The target is a PIN domain-containing protein from Xanthomonadales. The site is a largely helical surface where leucines such as Leu15, Leu16, Leu57 and Leu60 lie among polar and charged residues, including Asp29, Asp56 and Arg62.

Target sequence: MTTMVIDTNVVVAGLLTHHEDSAVARVLDGMLDAAFAYEIPMDLLAEYREVLLRPDLRKLHRLSTEDIDVLLAALVEHAAVLSPARANPPDADHAHPWQWLATRDDLRLVTGDRRLLGARLAAHALGPEDFVAGAAGWSPAG

Starting design, a 64-residue minibinder: MLSEPKTIRELVRQVRKMLDEEYARRTADLRPGEYLELDDYMLLREPDGHIALIPAEYEESYKN

The predicted pose of the binder on its target:
């Protein structure tokens, strides 16, 4: 059984898309519908909030901080695991923020970051389009 | 304020619906692969014609 981790760029794009059937929209909707198993590390949850509250993004969604916190609480409610903050690499000179995924063979990252989807993290990550198409085990019937 | 947002899904749907005019106004001249860069994010015209919002931390993966 594979548990997903949803990168911030997917959550934010899923909210702020005008295209409701886009892959990122379907991923966010699936989180809100508990359609697949996902885990939220505490530092990732903090990142979701921090990015959504940036002034330029607030001008787009126009949600109050209370609305944002209600949205995030809904994501937490359906998370299979709300886990501790990801351990930063022991050396401060880390190659990328997702290195800890190599220690978690039960997780897969859904990300729009094209550099992460190259050979460097290919076994641990997939794009939202591939995830929605069921290539990595999206299963609403679950 | 929204007229009685009953569920989180309705809140999300209303946000997305509200963005249609904003994106149309700001990105009318973008062709596929082109983007509008702002301080906190960029708006990218995808090959299928839709607009993707990319937070600033991830912009470099899209500028190649």
């Amino acid at each position: 059984m594979t548990t997903m981790v949803i990168d911030t760029n997917v959550v934010v794009a899923g909210l702020l898309t005008h295209h409701e059937d886009s892959a990122v929209a379907r991923v966010l909707d699936g989180m809100l519908d508990a359609a697949f198993a996902y885990e939220i590390p505490m530092d990732l949850l903090a990142e979701y909030r921090e990015v959504l509250l940036r002034p330029d993004l607030r001008k787009l969604h126009r949600l109050s901080t209370e609305d944002i916190d209600v949205l995030l609480a809904a994501l937490v409610e359906h998370a299979a695991v709300l886990s501790p903050a990801r351990a930063n690499p022991p050396d401060a000179d880390h190659a990328h923020p997702w290195q800890w995924l190599a220690t978690r063979d039960d997780l897969r990252l859904v990300t729009g970051d094209r550099r992460l989807l190259g050979a460097r993290l290919a076994a641990h990550a997939l794009g939202p389009e591939d995830f929605v198409a069921g290539a990595a085990g999206w299963s609403p019937a679950g | 304020m929204l007229s009685e947002p009953k569920t989180i899904r309705e809140l999300v749907r209303q946000v997305r619906k509200m963005l249609d005019e904003e994106y149309a106004r700001r990105t009318a001249d973008l062709r596929p692969g082109e983007y509008l860069e702002l301080d906190d994010y960029m708006l990218l015209r995808e090959p299928d014609g839709h607009i993707a919002l990319i937070p600033a931390e991830y912009e470099e993966s899209y500028k190649n």

All structures and effects on binding here are computed by modelling the interface, not measured. Each variant is compared with its parent, the best design so far, and substitutions always refer to the binder.

## Variant 1: S61E

S61E replaces a loop serine that rests against the target's Arg115. The variant is predicted to match the parent, so the parent stays. Glu61 touches target Arg114 instead, and binder Glu22 gains a salt bridge to target Arg62. The loop position appears to tolerate either side chain.

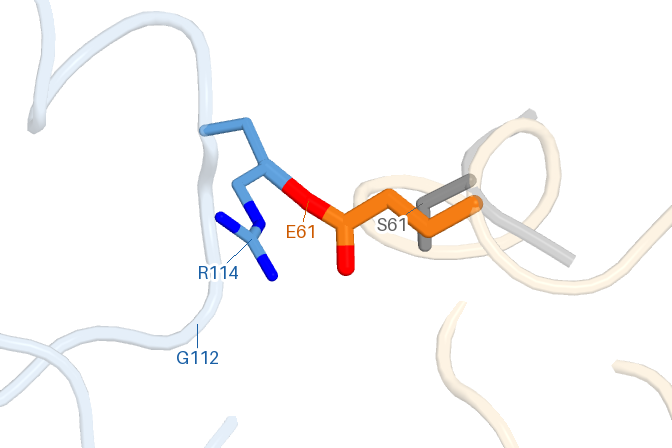
S61E near target Gly112 and Arg114, with the old binder laid onto the new pose, the old side chain gray, the new one orange and target residues blue. The close-ups each come from a single predicted structure, whose polar contacts are dashed; some don't hold up in repeat predictions, and the text doesn't count them.

## Variant 2: Y58T

Loop residue Tyr58 hydrogen-bonds to target Asp7 and contacts Asn9 and Asp113. With Y58T, predicted binding holds steady, and the parent is kept. Thr58 only grazes target Asp113 and Arg115, which suggests that the tyrosine's contacts contribute little.

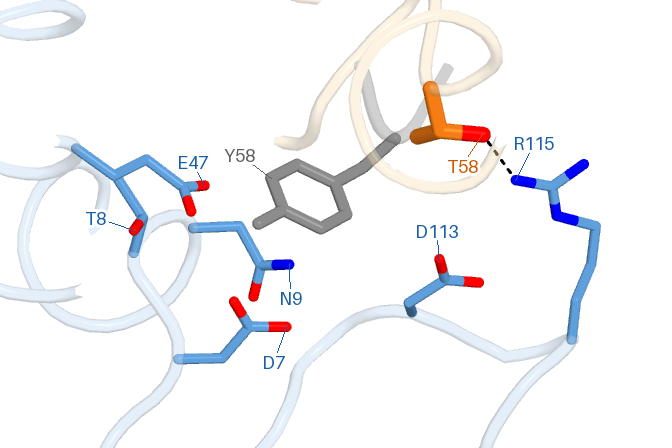
Y58T with target Asp7, Asn9, Asp113 and Arg115.

## Variant 3: V12M, D40N and E46L

Val12, in the binder's first helix, touches target Leu15. Loop residue Asp40 contacts target Arg54 and Asp56, hydrogen-bonding to the latter's backbone, while strand residue Glu46 brushes target Arg114. With V12M, D40N and E46L together, the target is expected to find a far looser partner. The model cannot place this variant reliably. Methionine may crowd position 12, but the three effects cannot be separated.

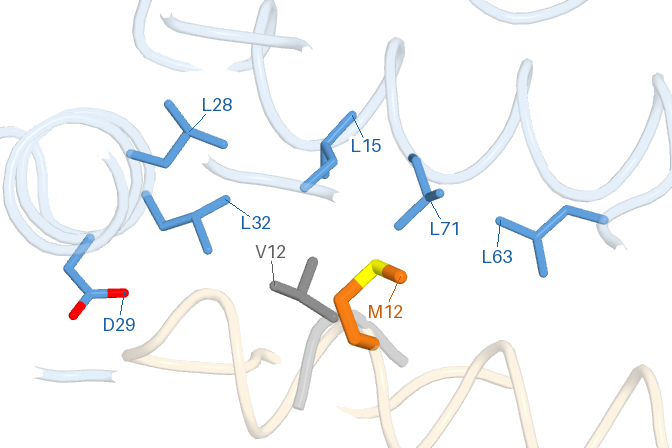
V12M among target Leu15, Leu28, Leu32, Leu63 and Leu71.

## Variant 4: V15E

V15E puts an acid in the first helix, where valine sits against target Leu15, His61 and Leu63. The variant performs worse than the parent in the prediction, and its placement is uncertain. Burying a carboxylate among leucines probably costs hydration that nothing repays.

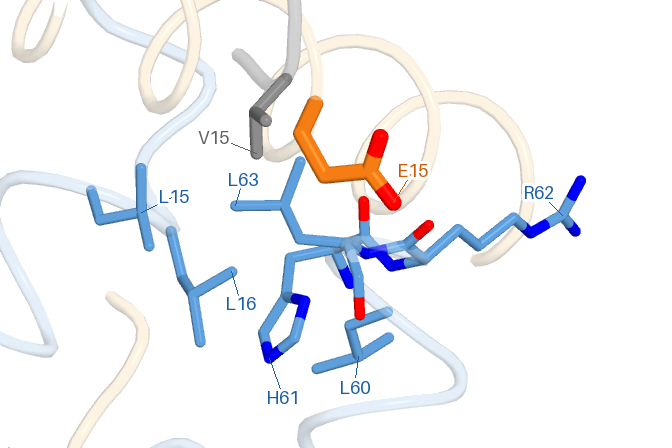
V15E laid onto the parent's pose, near target Leu15, His61 and Leu63.

## Variant 5: R16Y

R16Y replaces a helical arginine that forms a salt bridge with target Asp29, hydrogen-bonds to the backbone of Gly14 and Ala25, and touches Thr17. The predicted outcome is a large loss of affinity, with no dependable binding geometry. Tyrosine lacks arginine's charge and its several hydrogen-bond donors, so it probably cannot sustain this network.

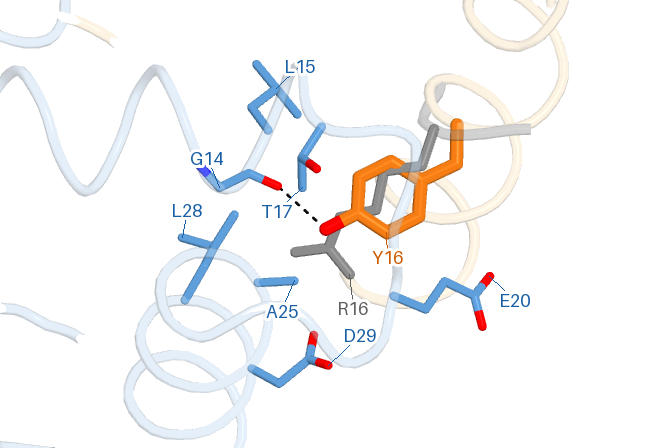
R16Y with target Gly14, Thr17, Ala25 and Asp29.

## Variant 6: L53E

Leu53, on the binder's third strand, lies against target Leu16 and Leu57. For L53E, the model reports severely impaired binding and settles on no clear arrangement. The likely cause is a charge pressed into a nonpolar patch.

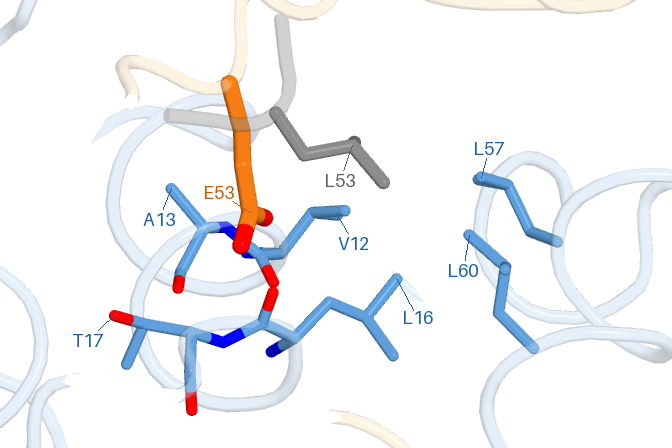
L53E laid onto the parent's pose, near target Leu16, Leu57 and Leu60.

## Variant 7: M18V

M18V shortens a helical side chain that leans on target Arg62. The parent is predicted to remain the better binder, and the variant's position is poorly defined. Valine may be too short to reach the target here, and its branching is less suited to a helix.

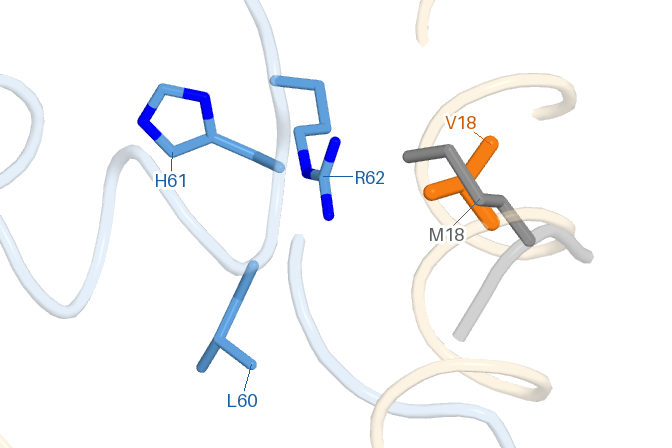
M18V beside target Leu60, His61 and Arg62.

## Variant 8: L19G, I51W and E57K

Helical Leu19 contacts target Leu16 and Leu60, strand residue Ile51 skims target Thr17 and His18, and loop residue Glu57 pairs with target Arg54. With L19G, I51W and E57K, predicted binding weakens sharply, and no trustworthy complex emerges. Lost nonpolar packing, added bulk and a reversed charge could each contribute.

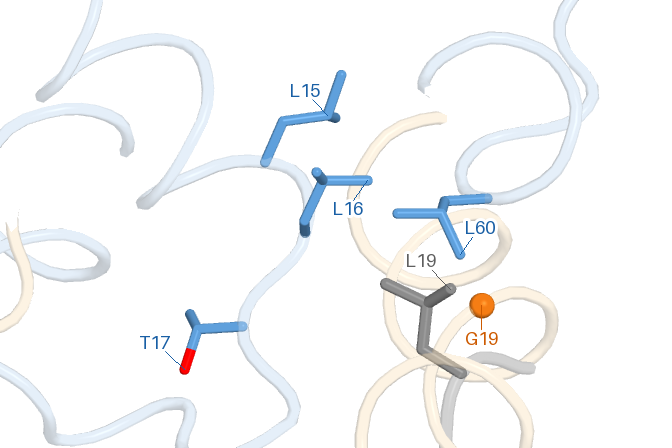
L19G near target Leu15, Leu16, Thr17 and Leu60.

## Variant 9: M18R

M18R exchanges the methionine beside target Arg62 for another arginine. The target is expected to find this a tighter partner, and it becomes the parent. Arg18 keeps the contact with Arg62 despite their like charges, and binder Asp20 now touches and hydrogen-bonds to target His18. Taken with M18V, this suggests that a long, flexible side chain suits position 18.

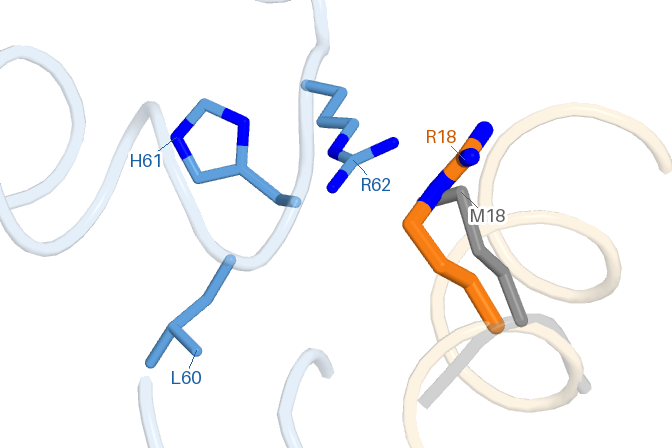
M18R beside target Leu60, His61 and Arg62.

## Variant 10: A56W

A56W enlarges a loop residue that has no consistent contact with the target. The variant is predicted to perform worse than the parent. Trp56 finds no lasting contact either, but the binder shifts: its Leu38 and Asp39 meet target Asp56, while its Asp20 loses the hydrogen bond to target His18. The bulk seems to disturb the fit indirectly.

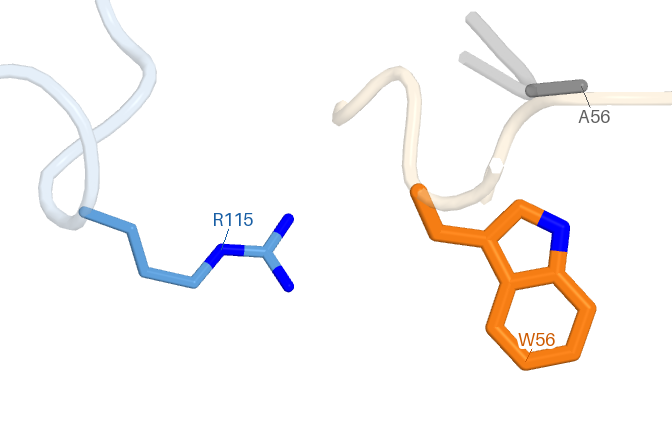
A56W near target Arg115, with the old binder laid onto the new pose.

## Variant 11: L19H

L19H places a polar ring where leucine meets target Leu16 and Leu60. A loss of affinity is predicted. His19 leaves both leucines and only brushes target His18. Binder Tyr23 picks up a contact with target Leu60, but apparently cannot replace the missing nonpolar packing.

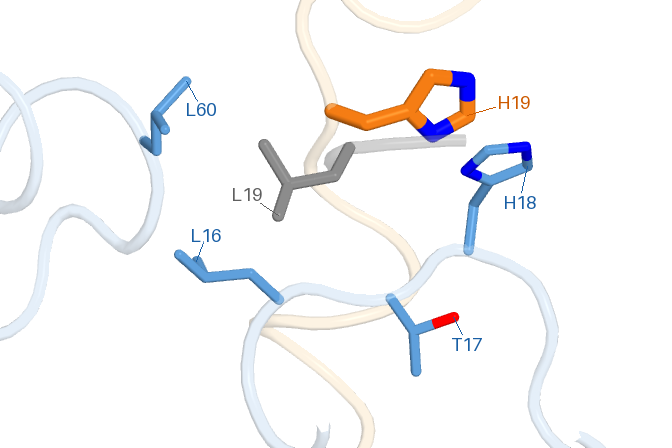
L19H with target Leu16, Thr17, His18 and Leu60.

## Variant 12: V12T

V12T swaps a methyl for a hydroxyl in the valine touching target Leu15. The model indicates greatly impaired binding, with no reliable placement. Since the two side chains have nearly the same shape, polarity is the likely problem in these leucine-rich surroundings.

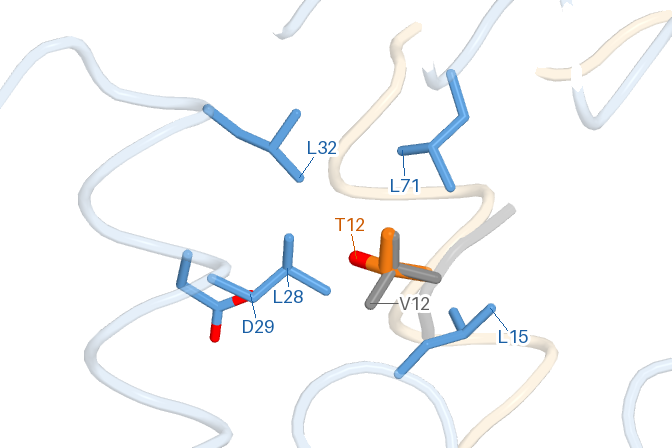
V12T among target Leu15, Leu28, Leu32 and Leu71.

## Variant 13: D20K

D20K reverses the charge of the helical aspartate that touches and hydrogen-bonds to target His18. The variant is predicted to outperform the parent and takes its place, carrying M18R along. Lys20 makes only glancing contact with His18, and binder Tyr23 gains contact with target Leu60. These changes do not clearly explain the gain, though lysine's greater preference for helices may help.

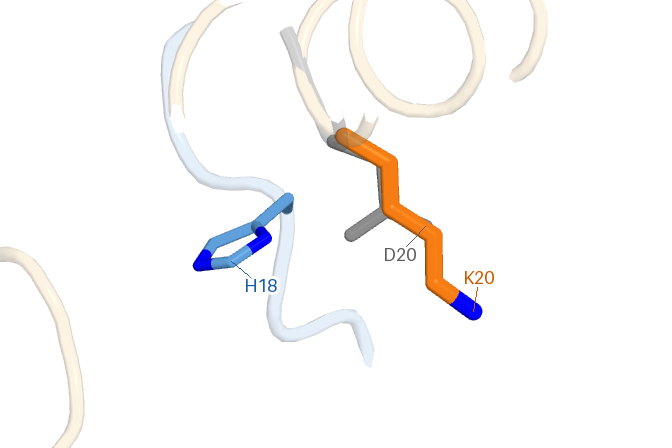
D20K beside target His18.

## Variant 14: E46D

E46D shortens a second-strand residue that makes no regular target contact in this parent. Predicted binding weakens greatly. Asp46 also stays clear of the target. Binder Ile51 gains contact with target His18, while binder Tyr58 and Ser61 lose target Asp7 and Arg115, respectively. That hardly explains so large a drop; aspartate, a poor strand former, may unsettle the binder's fold.

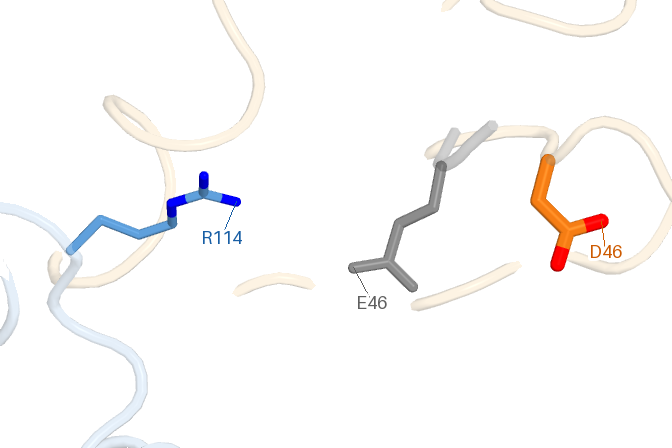
E46D near target Arg114.

## Variant 15: L53F

L53F enlarges the strand residue facing target Leu16 and Leu57. The target is expected to find this variant a looser partner. Phe53 keeps both contacts and reaches target Val12, Ala13 and Leu60, but binder Pro55 loses target Val12 and binder Tyr58 loses its hydrogen bond to target Asp7. In this setting, the ring may fit at its neighbors' expense.

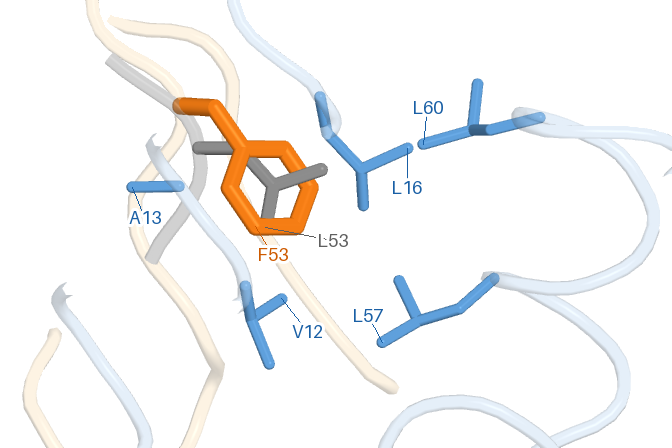
L53F with target Val12, Ala13, Leu16, Leu57 and Leu60.

## Variant 16: R9K, V12I and L53F

This variant combines R9K, V12I and L53F. In the parent, helical Arg9 touches target Leu32 and pairs with Asp33, Val12 meets target Leu15, and Leu53 meets target Leu16 and Leu57. The variant performs worse than the parent in the prediction. Lys9 and Ile12 preserve the old contacts and Phe53 spreads as before, but binder Ile8, Tyr23 and Asp40 lose a contact or hydrogen bond with target Ala74, Leu60 and Asp56, respectively. The two conservative helix substitutions evidently do not rescue L53F.

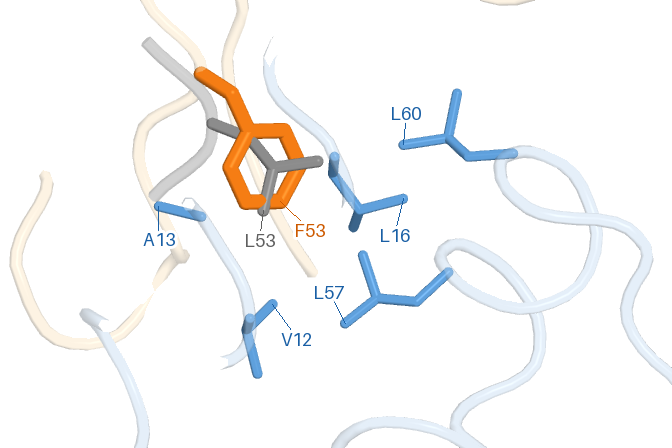
L53F in the combined variant, with target Val12, Ala13, Leu16, Leu57 and Leu60.

## Variant 17: V12I, V15D and D40N

V12I and V15D alter the valines facing target Leu15 and, for Val15, also His61 and Leu63. D40N neutralizes the aspartate beside target Arg54 and Asp56. The predicted outcome is a large loss of affinity, with the binder's placement unresolved. Given V15E, the acid at position 15 is the leading suspect, although it is not tested alone.

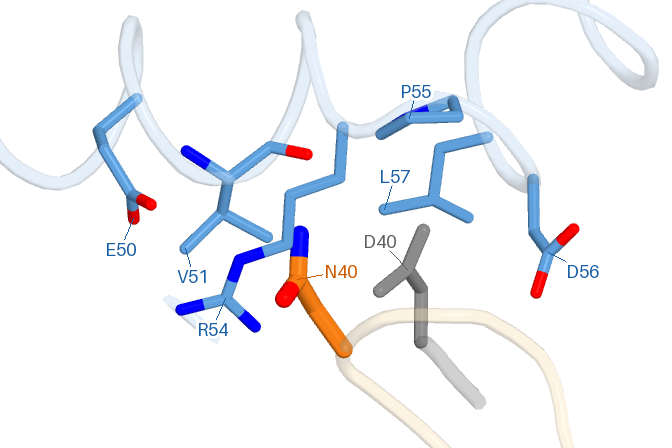
D40N laid onto the parent's pose, near target Arg54, Asp56 and Leu57.

## Variant 18: V15I, L53F and P55L

V15I, L53F and P55L each put a larger nonpolar residue at the interface. Val15 contacts target Leu15, His61 and Leu63; Leu53 contacts target Leu16 and Leu57; and Pro55, on the same strand, contacts target Asn9 and Val12. The model reports improved binding, and all three are carried forward.

Ile15 keeps target His61 and Leu63, Phe53 again covers the wider patch, and Leu55 adds target Val51. Binder Arg16 gains a salt bridge to target Glu20 and binder Ile51 a backbone hydrogen bond to target His18, though binder Asp40 loses one to target Asp56. Since L53F alone is predicted to weaken binding, its companions either accommodate the ring or outweigh its cost. Their separate shares are unknown.

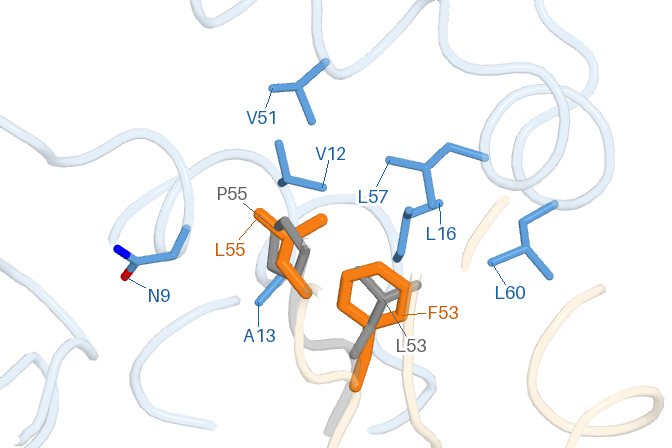
L53F and P55L with target Asn9, Val12, Ala13, Leu16, Val51, Leu57 and Leu60.

## The resulting design

Variant 18 is the best overall, carrying V15I, M18R, D20K, L53F and P55L. It is predicted to bind far better than the starting design, and its interface is modelled with confidence.

Final sequence: MLSEPKTIRELVRQIRKRLKEEYARRTADLRPGEYLELDDYMLLREPDGHIAFILAEYEESYKN

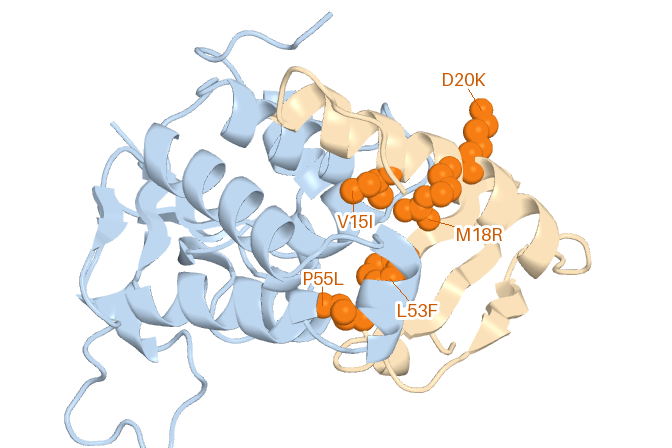
The final complex, with the target pale blue, the binder pale orange and side chains that differ from the start shown as orange spheres.

## What this target wants from a binder

The predictions favor a nonpolar helix face, with binder positions 12, 15 and 19 covering target Leu15, Leu63, Leu16 and Leu60. The best design uses valine, isoleucine and leucine there. On the binder's third strand, position 53 also needs a nonpolar side chain, with phenylalanine favored only in the company of Ile15 and Leu55.

Around this core, the predictions favor arginine at 16 to engage target Asp29, Glu20 and the Gly14 backbone. They also favor arginine at 18, which in the final model hydrogen-bonds to the backbone of target Leu60 and His61, and lysine over aspartate at 20. Loop positions 58 and 61 tolerate the substitutions tried.

The changes to avoid, on these predictions, are polar or charged residues at 12, 15, 19 and 53, tyrosine at 16 and valine at 18. Aspartate at 46 and tryptophan at 56 are also disfavored, even though neither makes a lasting contact with the target.